Q: What is the target, and where does the binder sit?

A: It is a peptidase C39-like domain-containing protein from Halieaceae. The site is a largely hydrophobic patch of strands, bordered by helices and loops. Every structure and effect described here is a prediction, with no binding measurement behind it.

Q: The target sequence is MKPQKQKYLHCPEEGQYGDCYRTCLACLLDLDRDDVPHFVDTMDPGEWERSVQPRVDAWLRERGFVELALPATGDCDLDTILQLISSRGVYTILTGTSATGCNHCVIVGPDRSIHDPGRDNPGIVGPADDGFWWLSVLVPVQMAHQAPARTEEVGL

The starting design, a 69-residue minibinder with two helices, is MSKEEKLEELREKLEELEKLVEEYAEEVEEFKKKVKKAKKKEYKELFKELIKLFAKIADVSKEIRKLLS

Structure prediction before any mutation:
Amino acid sequence: MKPQKQKYLHCPEEGQYGDCYRTCLACLLDLDRDDVPHFVDTMDPGEWERSVQPRVDAWLRERGFVELALPATGDCDLDTILQLISSRGVYTILTGTSATGCNHCVIVGPDRSIHDPGRDNPGIVGPADDGFWWLSVLVPVQMAHQAPARTEEVGL
Amino acid sequence: MSKEEKLEELREKLEELEKLVEEYAEEVEEFKKKVKKAKKKEYKELFKELIKLFAKIADVSKEIRKLLS
Repeated sequence: MKPQKQKYLHCPEEGQYGDCYRTCLACLLDLDRDDVPHFVDTMDPGEWERSVQPRVDAWLRERGFVELALPATGDCDLDTILQLISSRGVYTILTGTSATGCNHCVIVGPDRSIHDPGRDNPGIVGPADDGFWWLSVLVPVQMAHQAPARTEEVGL
Repeated sequence: MSKEEKLEELREKLEELEKLVEEYAEEVEEFKKKVKKAKKKEYKELFKELIKLFAKIADVSKEIRKLLS
């Protein structure tokens, strides 16, 4: 895990989407943030499922990974779920609503440490705007072209 | 364990993991459909089944990581 900060603040009225998500991917894959595409170009859930997520999935698959996402309702016992995942020694991308009121994601380590890619560490204070907490991990599903030196840092 | 046994176990675990990931993707889509119709009690049971599969995948992935070390 390579801690990094996002480059773009979320300002959709000026045509700029925050890049916390690709930054979390870069941190987990031990890549420079600027080498990971900024996939997010919409906040509409339908367009996300039709365009953003397939592009992320294809990019990860080319690198031998799948993002495994777990939706949990906003009234779930999040701490219990996080403990269940972290006890397996993996990193989690937790998506919800930040203190600034927009959808945001942070990294939860196996020791329950938090890496927030937001410059002011806004954190996660509630479920995302769809009413779910999203917890995702990167799963290695293929041997890399060379011996994979970074699978331990990706989690699953 | 011998080098040959480690390589065979790794191949078996990677094959198992790919199958589980495909199964999980189907289960998430079914979960999303069912949760729209479910009451809170029904949701908790559906979620328990989903998280069990998620956890199994995490366990297999951890075993693969150990074999690669």

What does the binder mutation S61G do in the first trial?

A: Predicted binding is about the same. The binder's S61, in the second helix, rests against target L156, while glycine makes no steady contact. That contact appears dispensable, and the start remains the running best.

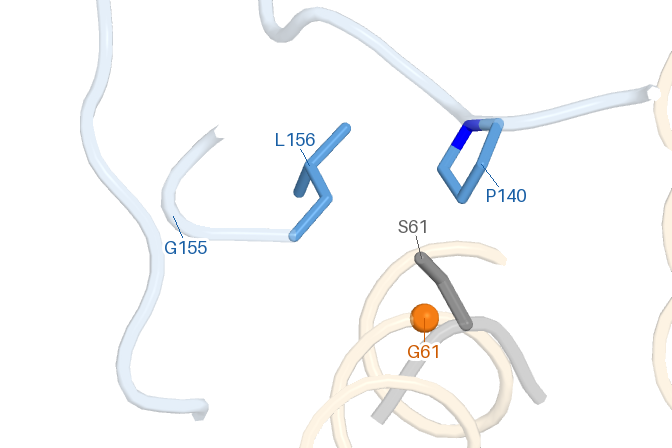
S61G near target P140 and L156, with the old side chain gray, the new one orange and target residues blue. Dashes in these pictures mark polar contacts in a single prediction; some don't hold up in repeat predictions, and the text doesn't count them.

Q: What about F47R, on the same helix?

A: It is expected to hurt. The binder's F47 packs against target L70, A72 and I81, and with arginine no reliable pose emerges. A charge probably suits this greasy surface poorly.

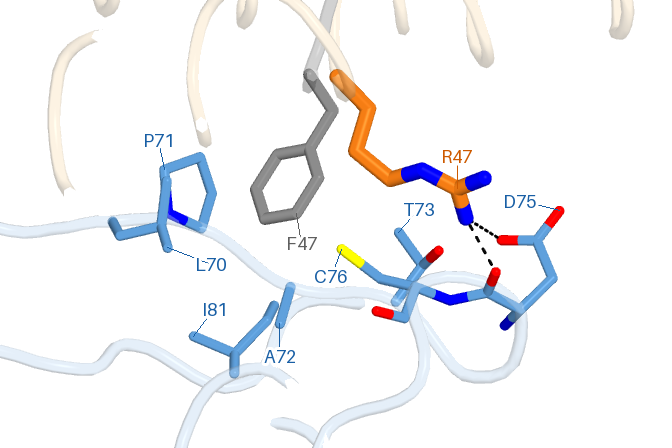
F47R beside target L70, A72 and I81.

Q: And E22K, E26K, E45K and F47L together?

A: Predicted binding hardly changes, so none is kept. The binder's positions 22, 26 and 45 make no steady target contact with either charge. Its L47 holds only target A72. Binder L10 also leaves target M143, and binder Y43 loses a backbone hydrogen bond to target T73.

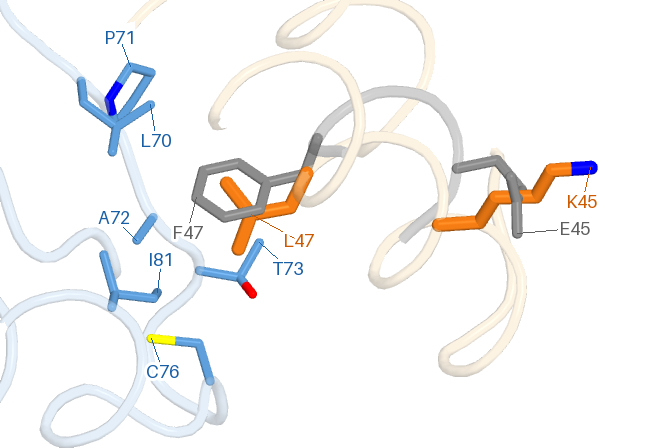
F47L and E45K, with target L70, A72 and I81.

Q: What happens with K32I, in the first helix?

A: Predicted binding is much stronger, making this the running best. The binder gives up a salt bridge to target E49, and its isoleucine packs against target P71 and F132. Binder V35 also gains target T73, though Y43 lacks its hydrogen bond there. Covering those nonpolar rings seems worth more than the charge pair.

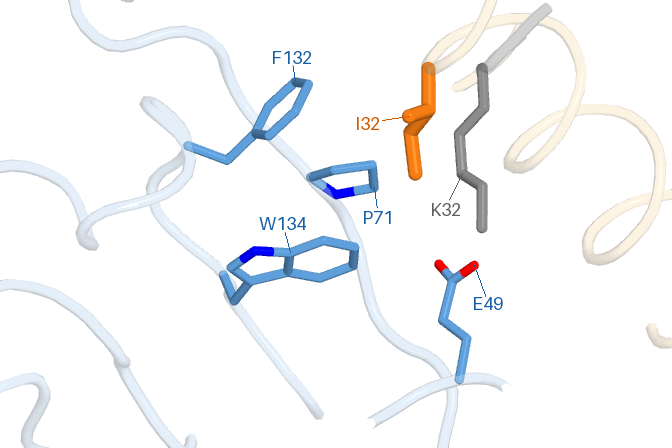
K32I among target E49, P71 and F132.

Q: How does I51R fare?

A: It is expected to hurt badly. The binder's I51, in the second helix, lies against target L70, and the arginine variant cannot be placed with confidence. Burying a charge there is the likely cost.

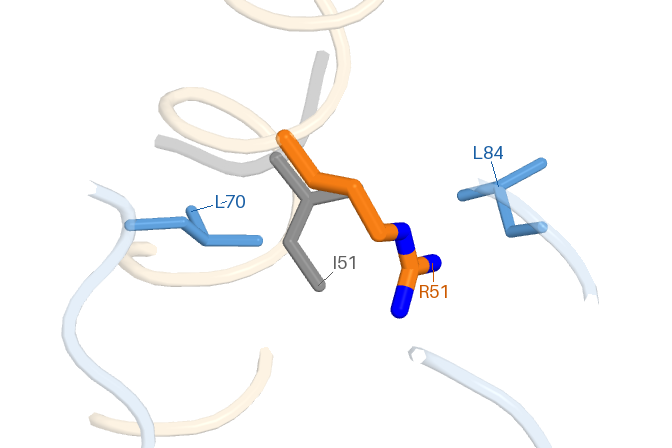
I51R next to target L70 and L84.

Q: And F54L, one turn along?

A: Predicted binding is far weaker. The binder's F54 spans target L68, L70, I85 and V137, whereas leucine yields no dependable pose. Leucine is hydrophobic too, so the ring's size and shape probably matter.

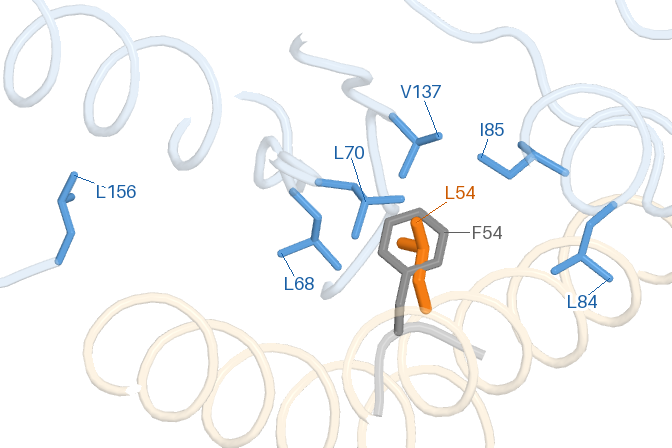
F54L facing target L68, L70, I85 and V137.

Q: What does K40N do?

A: It leaves predicted binding about level and is not kept. The binder's K40, early in the second helix, only grazes target D75 in the running best, and asparagine has no steady partner. Small gains elsewhere, around target M143 and R88, bring no net benefit.

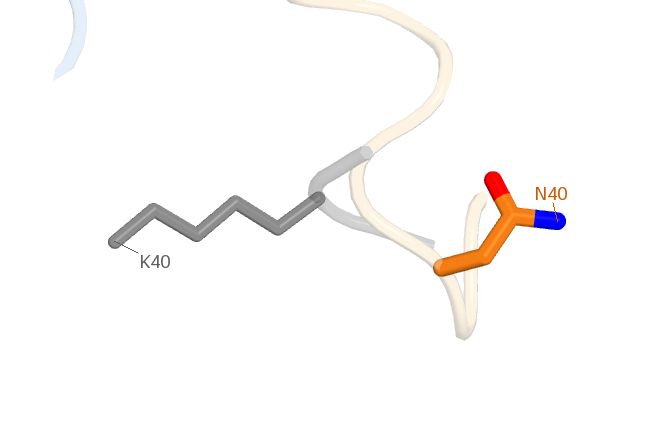
K40N, with the old binder laid onto the new pose and no target residue close enough to draw.

Q: What about I32D?

A: Predicted binding becomes much weaker. The binder's isoleucine covers target P71 and F132, but aspartate gives no trustworthy pose. Its short, charged side chain probably cannot cover those rings and may repel target E49, which the original lysine paired with.

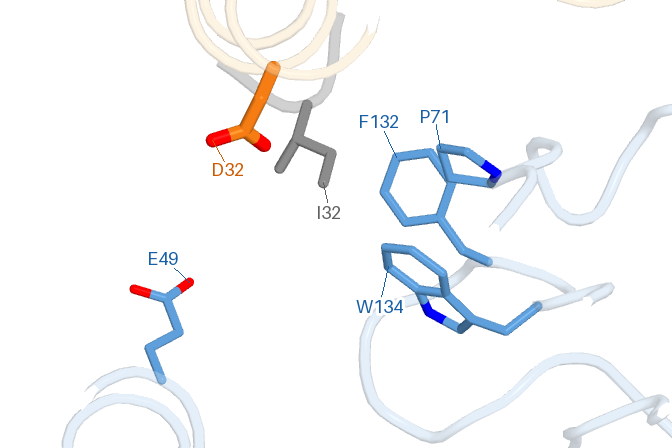
I32D near target E49, P71 and F132.

Q: And F47A?

A: This is expected to hurt greatly. With the ring removed from target L70, A72 and I81, the binder has no convincing pose. Since leucine was tolerated in a combination, the position seems to need nonpolar bulk, though not necessarily a ring.

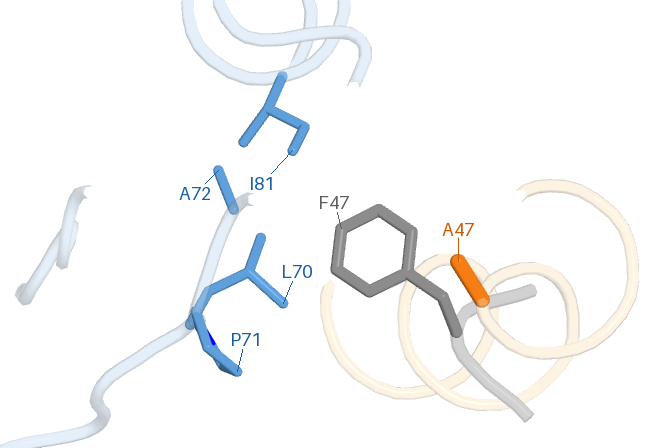
F47A opposite target L70, A72 and I81.

Q: How does F54R turn out?

A: Predicted binding is far weaker, and the binder's placement is uncertain. Arginine is long, but offers a charge where phenylalanine fits against target L68, L70, I85 and V137. Together with F54L, this suggests a need for a broad nonpolar face.

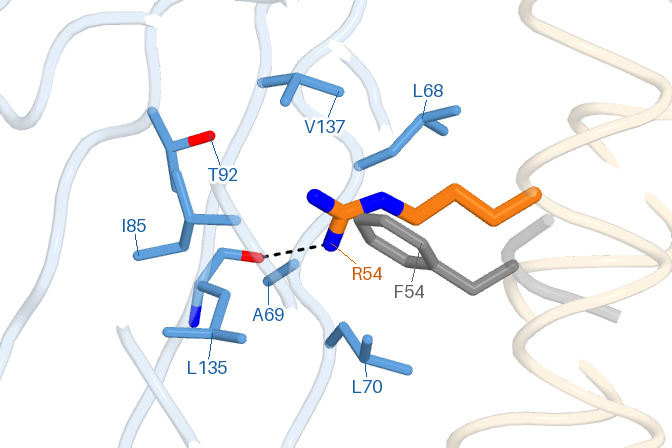
F54R with target L68, L70, I85 and V137.

Q: What about A55L, next door?

A: It is expected to help, and joins the running best. The binder's alanine just brushes target R88, while leucine reaches L84, I85 and R88 on that target helix, probably filling unused space. Elsewhere, binder L14 and A58 gain packing, while L17 and V35 lose some.

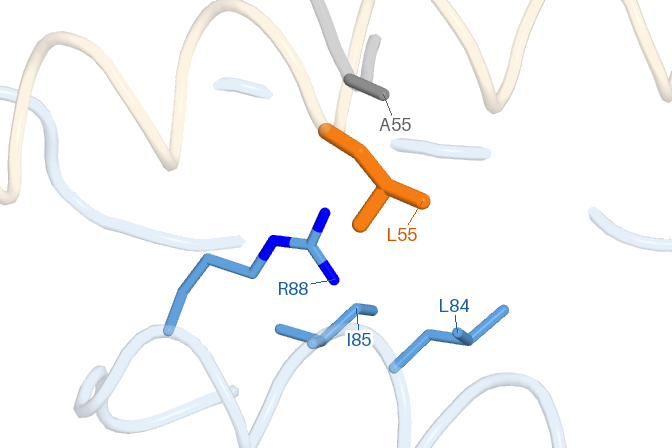
A55L against target L84, I85 and R88.

Q: Does the charge reversal E18R matter?

A: Predicted binding is essentially unchanged, so glutamate stays. The binder's E18, in the first helix, forms a salt bridge with target R61. Arginine instead packs on target V141 and hydrogen-bonds to its backbone, apparently an even trade.

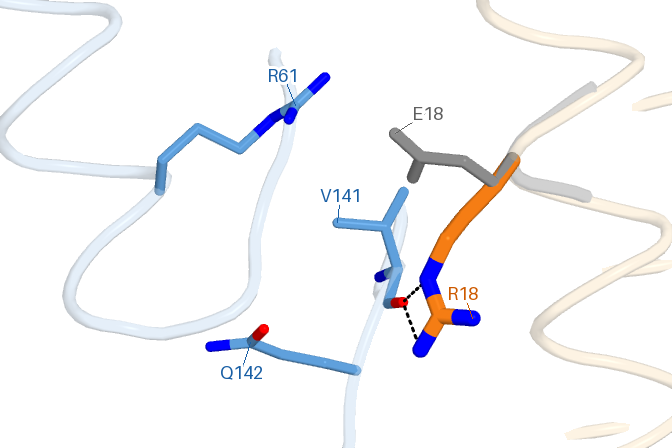
E18R near target R61 and V141.

Q: What about combining E18Q, I32R, F54L and L55A?

A: The set is expected to hurt severely. No reliable pose remains after changing the binder residues that meet target R61, P71, the strand patch around L70, and the helix around I85. F54L was very damaging alone and could suffice, but the blame cannot be divided here.

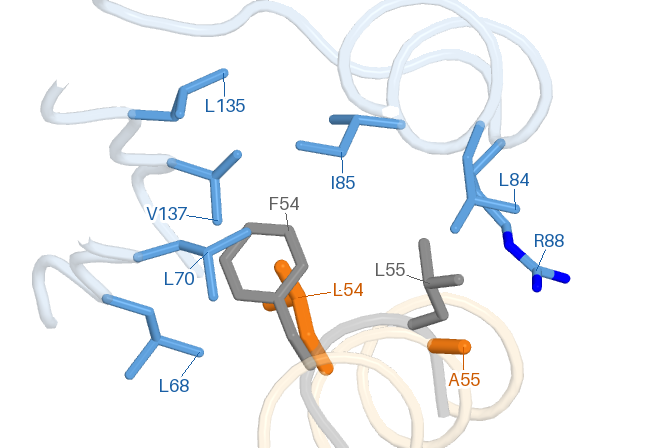
F54L and L55A, with target L68, L70, I85 and R88.

Q: And R11W, Y43L, K62E and R65V?

A: Predicted binding is weaker. The binder's W11 packs on target M143, which arginine scarcely reached, but its L43 loses tyrosine's packing and hydrogen bond at target T73. Binder E62 only skims target R88, where lysine packed, and binder V65 trades a hydrogen bond to R88's backbone for contact with target L156. The lost polar contacts may outweigh the new packing, though no mutation is isolated.

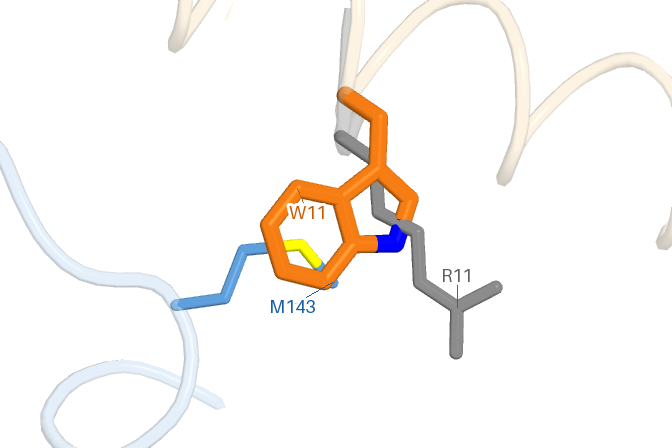
R11W beside target M143.

Q: What does Y43R do by itself?

A: Predicted binding is stronger, and it becomes the running best. Early in the binder's second helix, tyrosine's contacts with target T73 give way to a salt bridge with target D75. Binder L17 also regains target V141. Arginine plausibly suits this spot because an acidic loop residue is within reach.

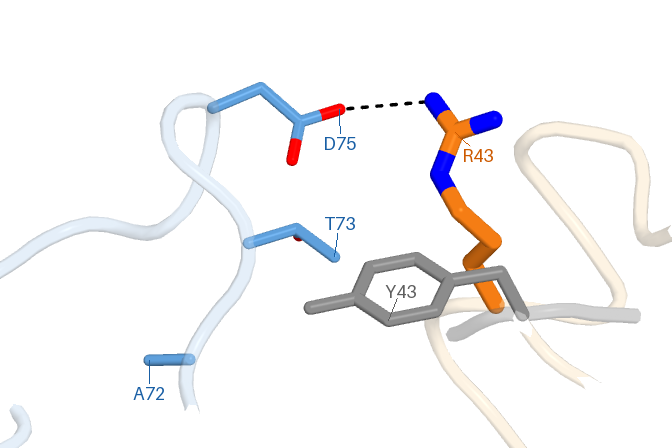
Y43R near target T73 and D75.

Q: How about F31M, in the first helix?

A: It is expected to hurt a great deal. The binder's F31 packs against target P71, which methionine hardly reaches, and binder V35 loses target F132. Aromatic rings stack well on proline, and a flexible chain is probably a poor substitute.

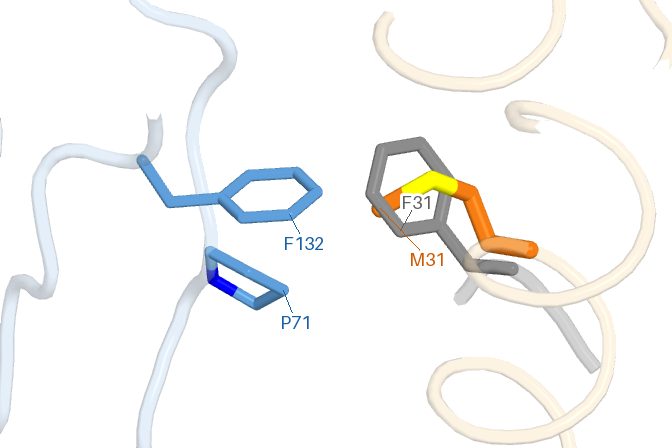
F31M beside target P71 and F132.

Q: And F47L alone?

A: Predicted binding stays about level, so the running best is unchanged. The binder's leucine retains target A72 but leaves L70 and I81. It apparently supplies enough nonpolar bulk, which alanine did not.

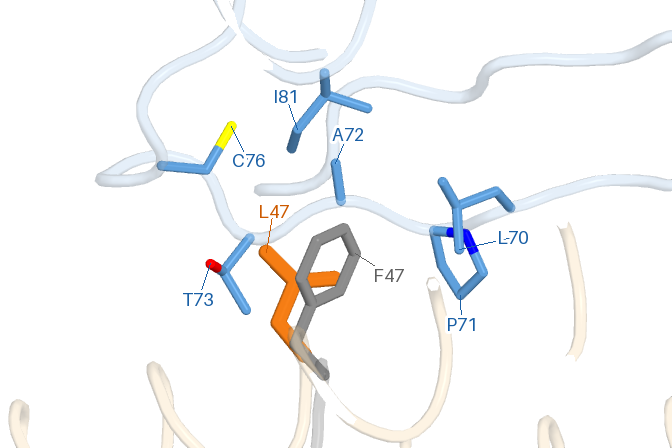
F47L with target L70, A72 and I81.

Q: What happens with R11E, L17A, F47L and S61G together?

A: The combination is expected to help, and all four enter the running best. The binder's position 11 has no steady contact before or after. Its A17 only grazes target V139, P140 and V141, where leucine packed on both valines. Binder L47 again holds just target A72, and position 61 still skims target V139 and P140.

Binder I64 gains target P140, while A58 loses target R88. Smaller side chains may let the helices settle differently, but the contacts do not clearly explain the gain, and no single mutation can be credited.

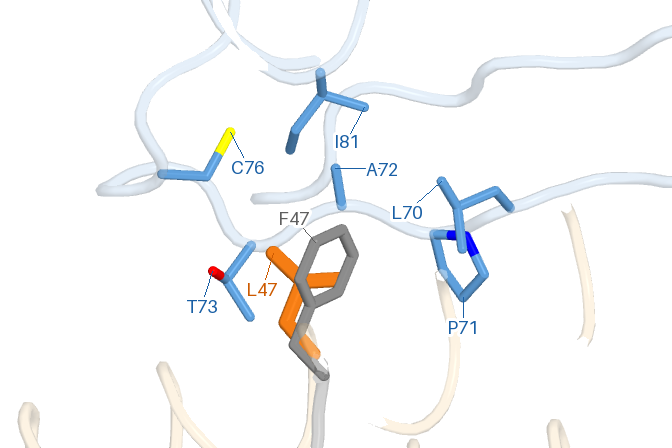
F47L, from the combined mutations, near target L70, A72 and I81.

Q: And L68M, at the end of the binder's second helix?

A: Predicted binding is much the same, so it is not kept. The binder's leucine has no steady contact, while methionine reaches target M143 and A144. Extra packing at this edge seems to add little.

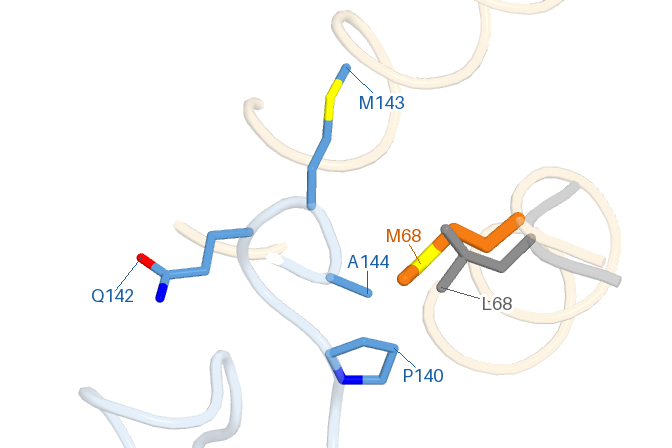
L68M near target M143 and A144.

Q: Which design is best overall?

A: The one carrying R11E, L17A, K32I, Y43R, F47L, A55L and S61G. Its predicted binding is far stronger than the start's, with a confidently modelled interface. Its sequence is MSKEEKLEELEEKLEEAEKLVEEYAEEVEEFIKKVKKAKKKERKELLKELIKLFLKIADVGKEIRKLLS

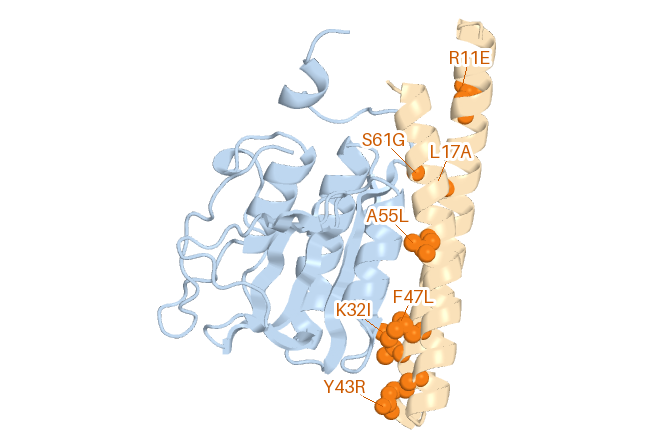
The final complex, with the target pale blue, the binder pale orange and side chains differing from the start as orange spheres.

Q: What does this target want from a binder?

A: The predictions favor a well-fitted hydrophobic core. On the binder, that means phenylalanine at 54 over target L68, L70, I85 and V137, phenylalanine at 31 and isoleucine at 32 by target P71, and isoleucine at 51 against target L70. Binder position 47 takes leucine or phenylalanine, and leucine at 55 extends the packing to the target helix bearing L84 and R88.

Charges are favored at the rim, notably binder R43 opposite target D75. Binder E18 and D59 also pair with target R61 and R88, though E18 appears replaceable and D59 is untested.

The predictions argue against arginine at binder positions 47, 51 and 54, aspartate at 32, alanine at 47, and giving up the rings at 31 or 54.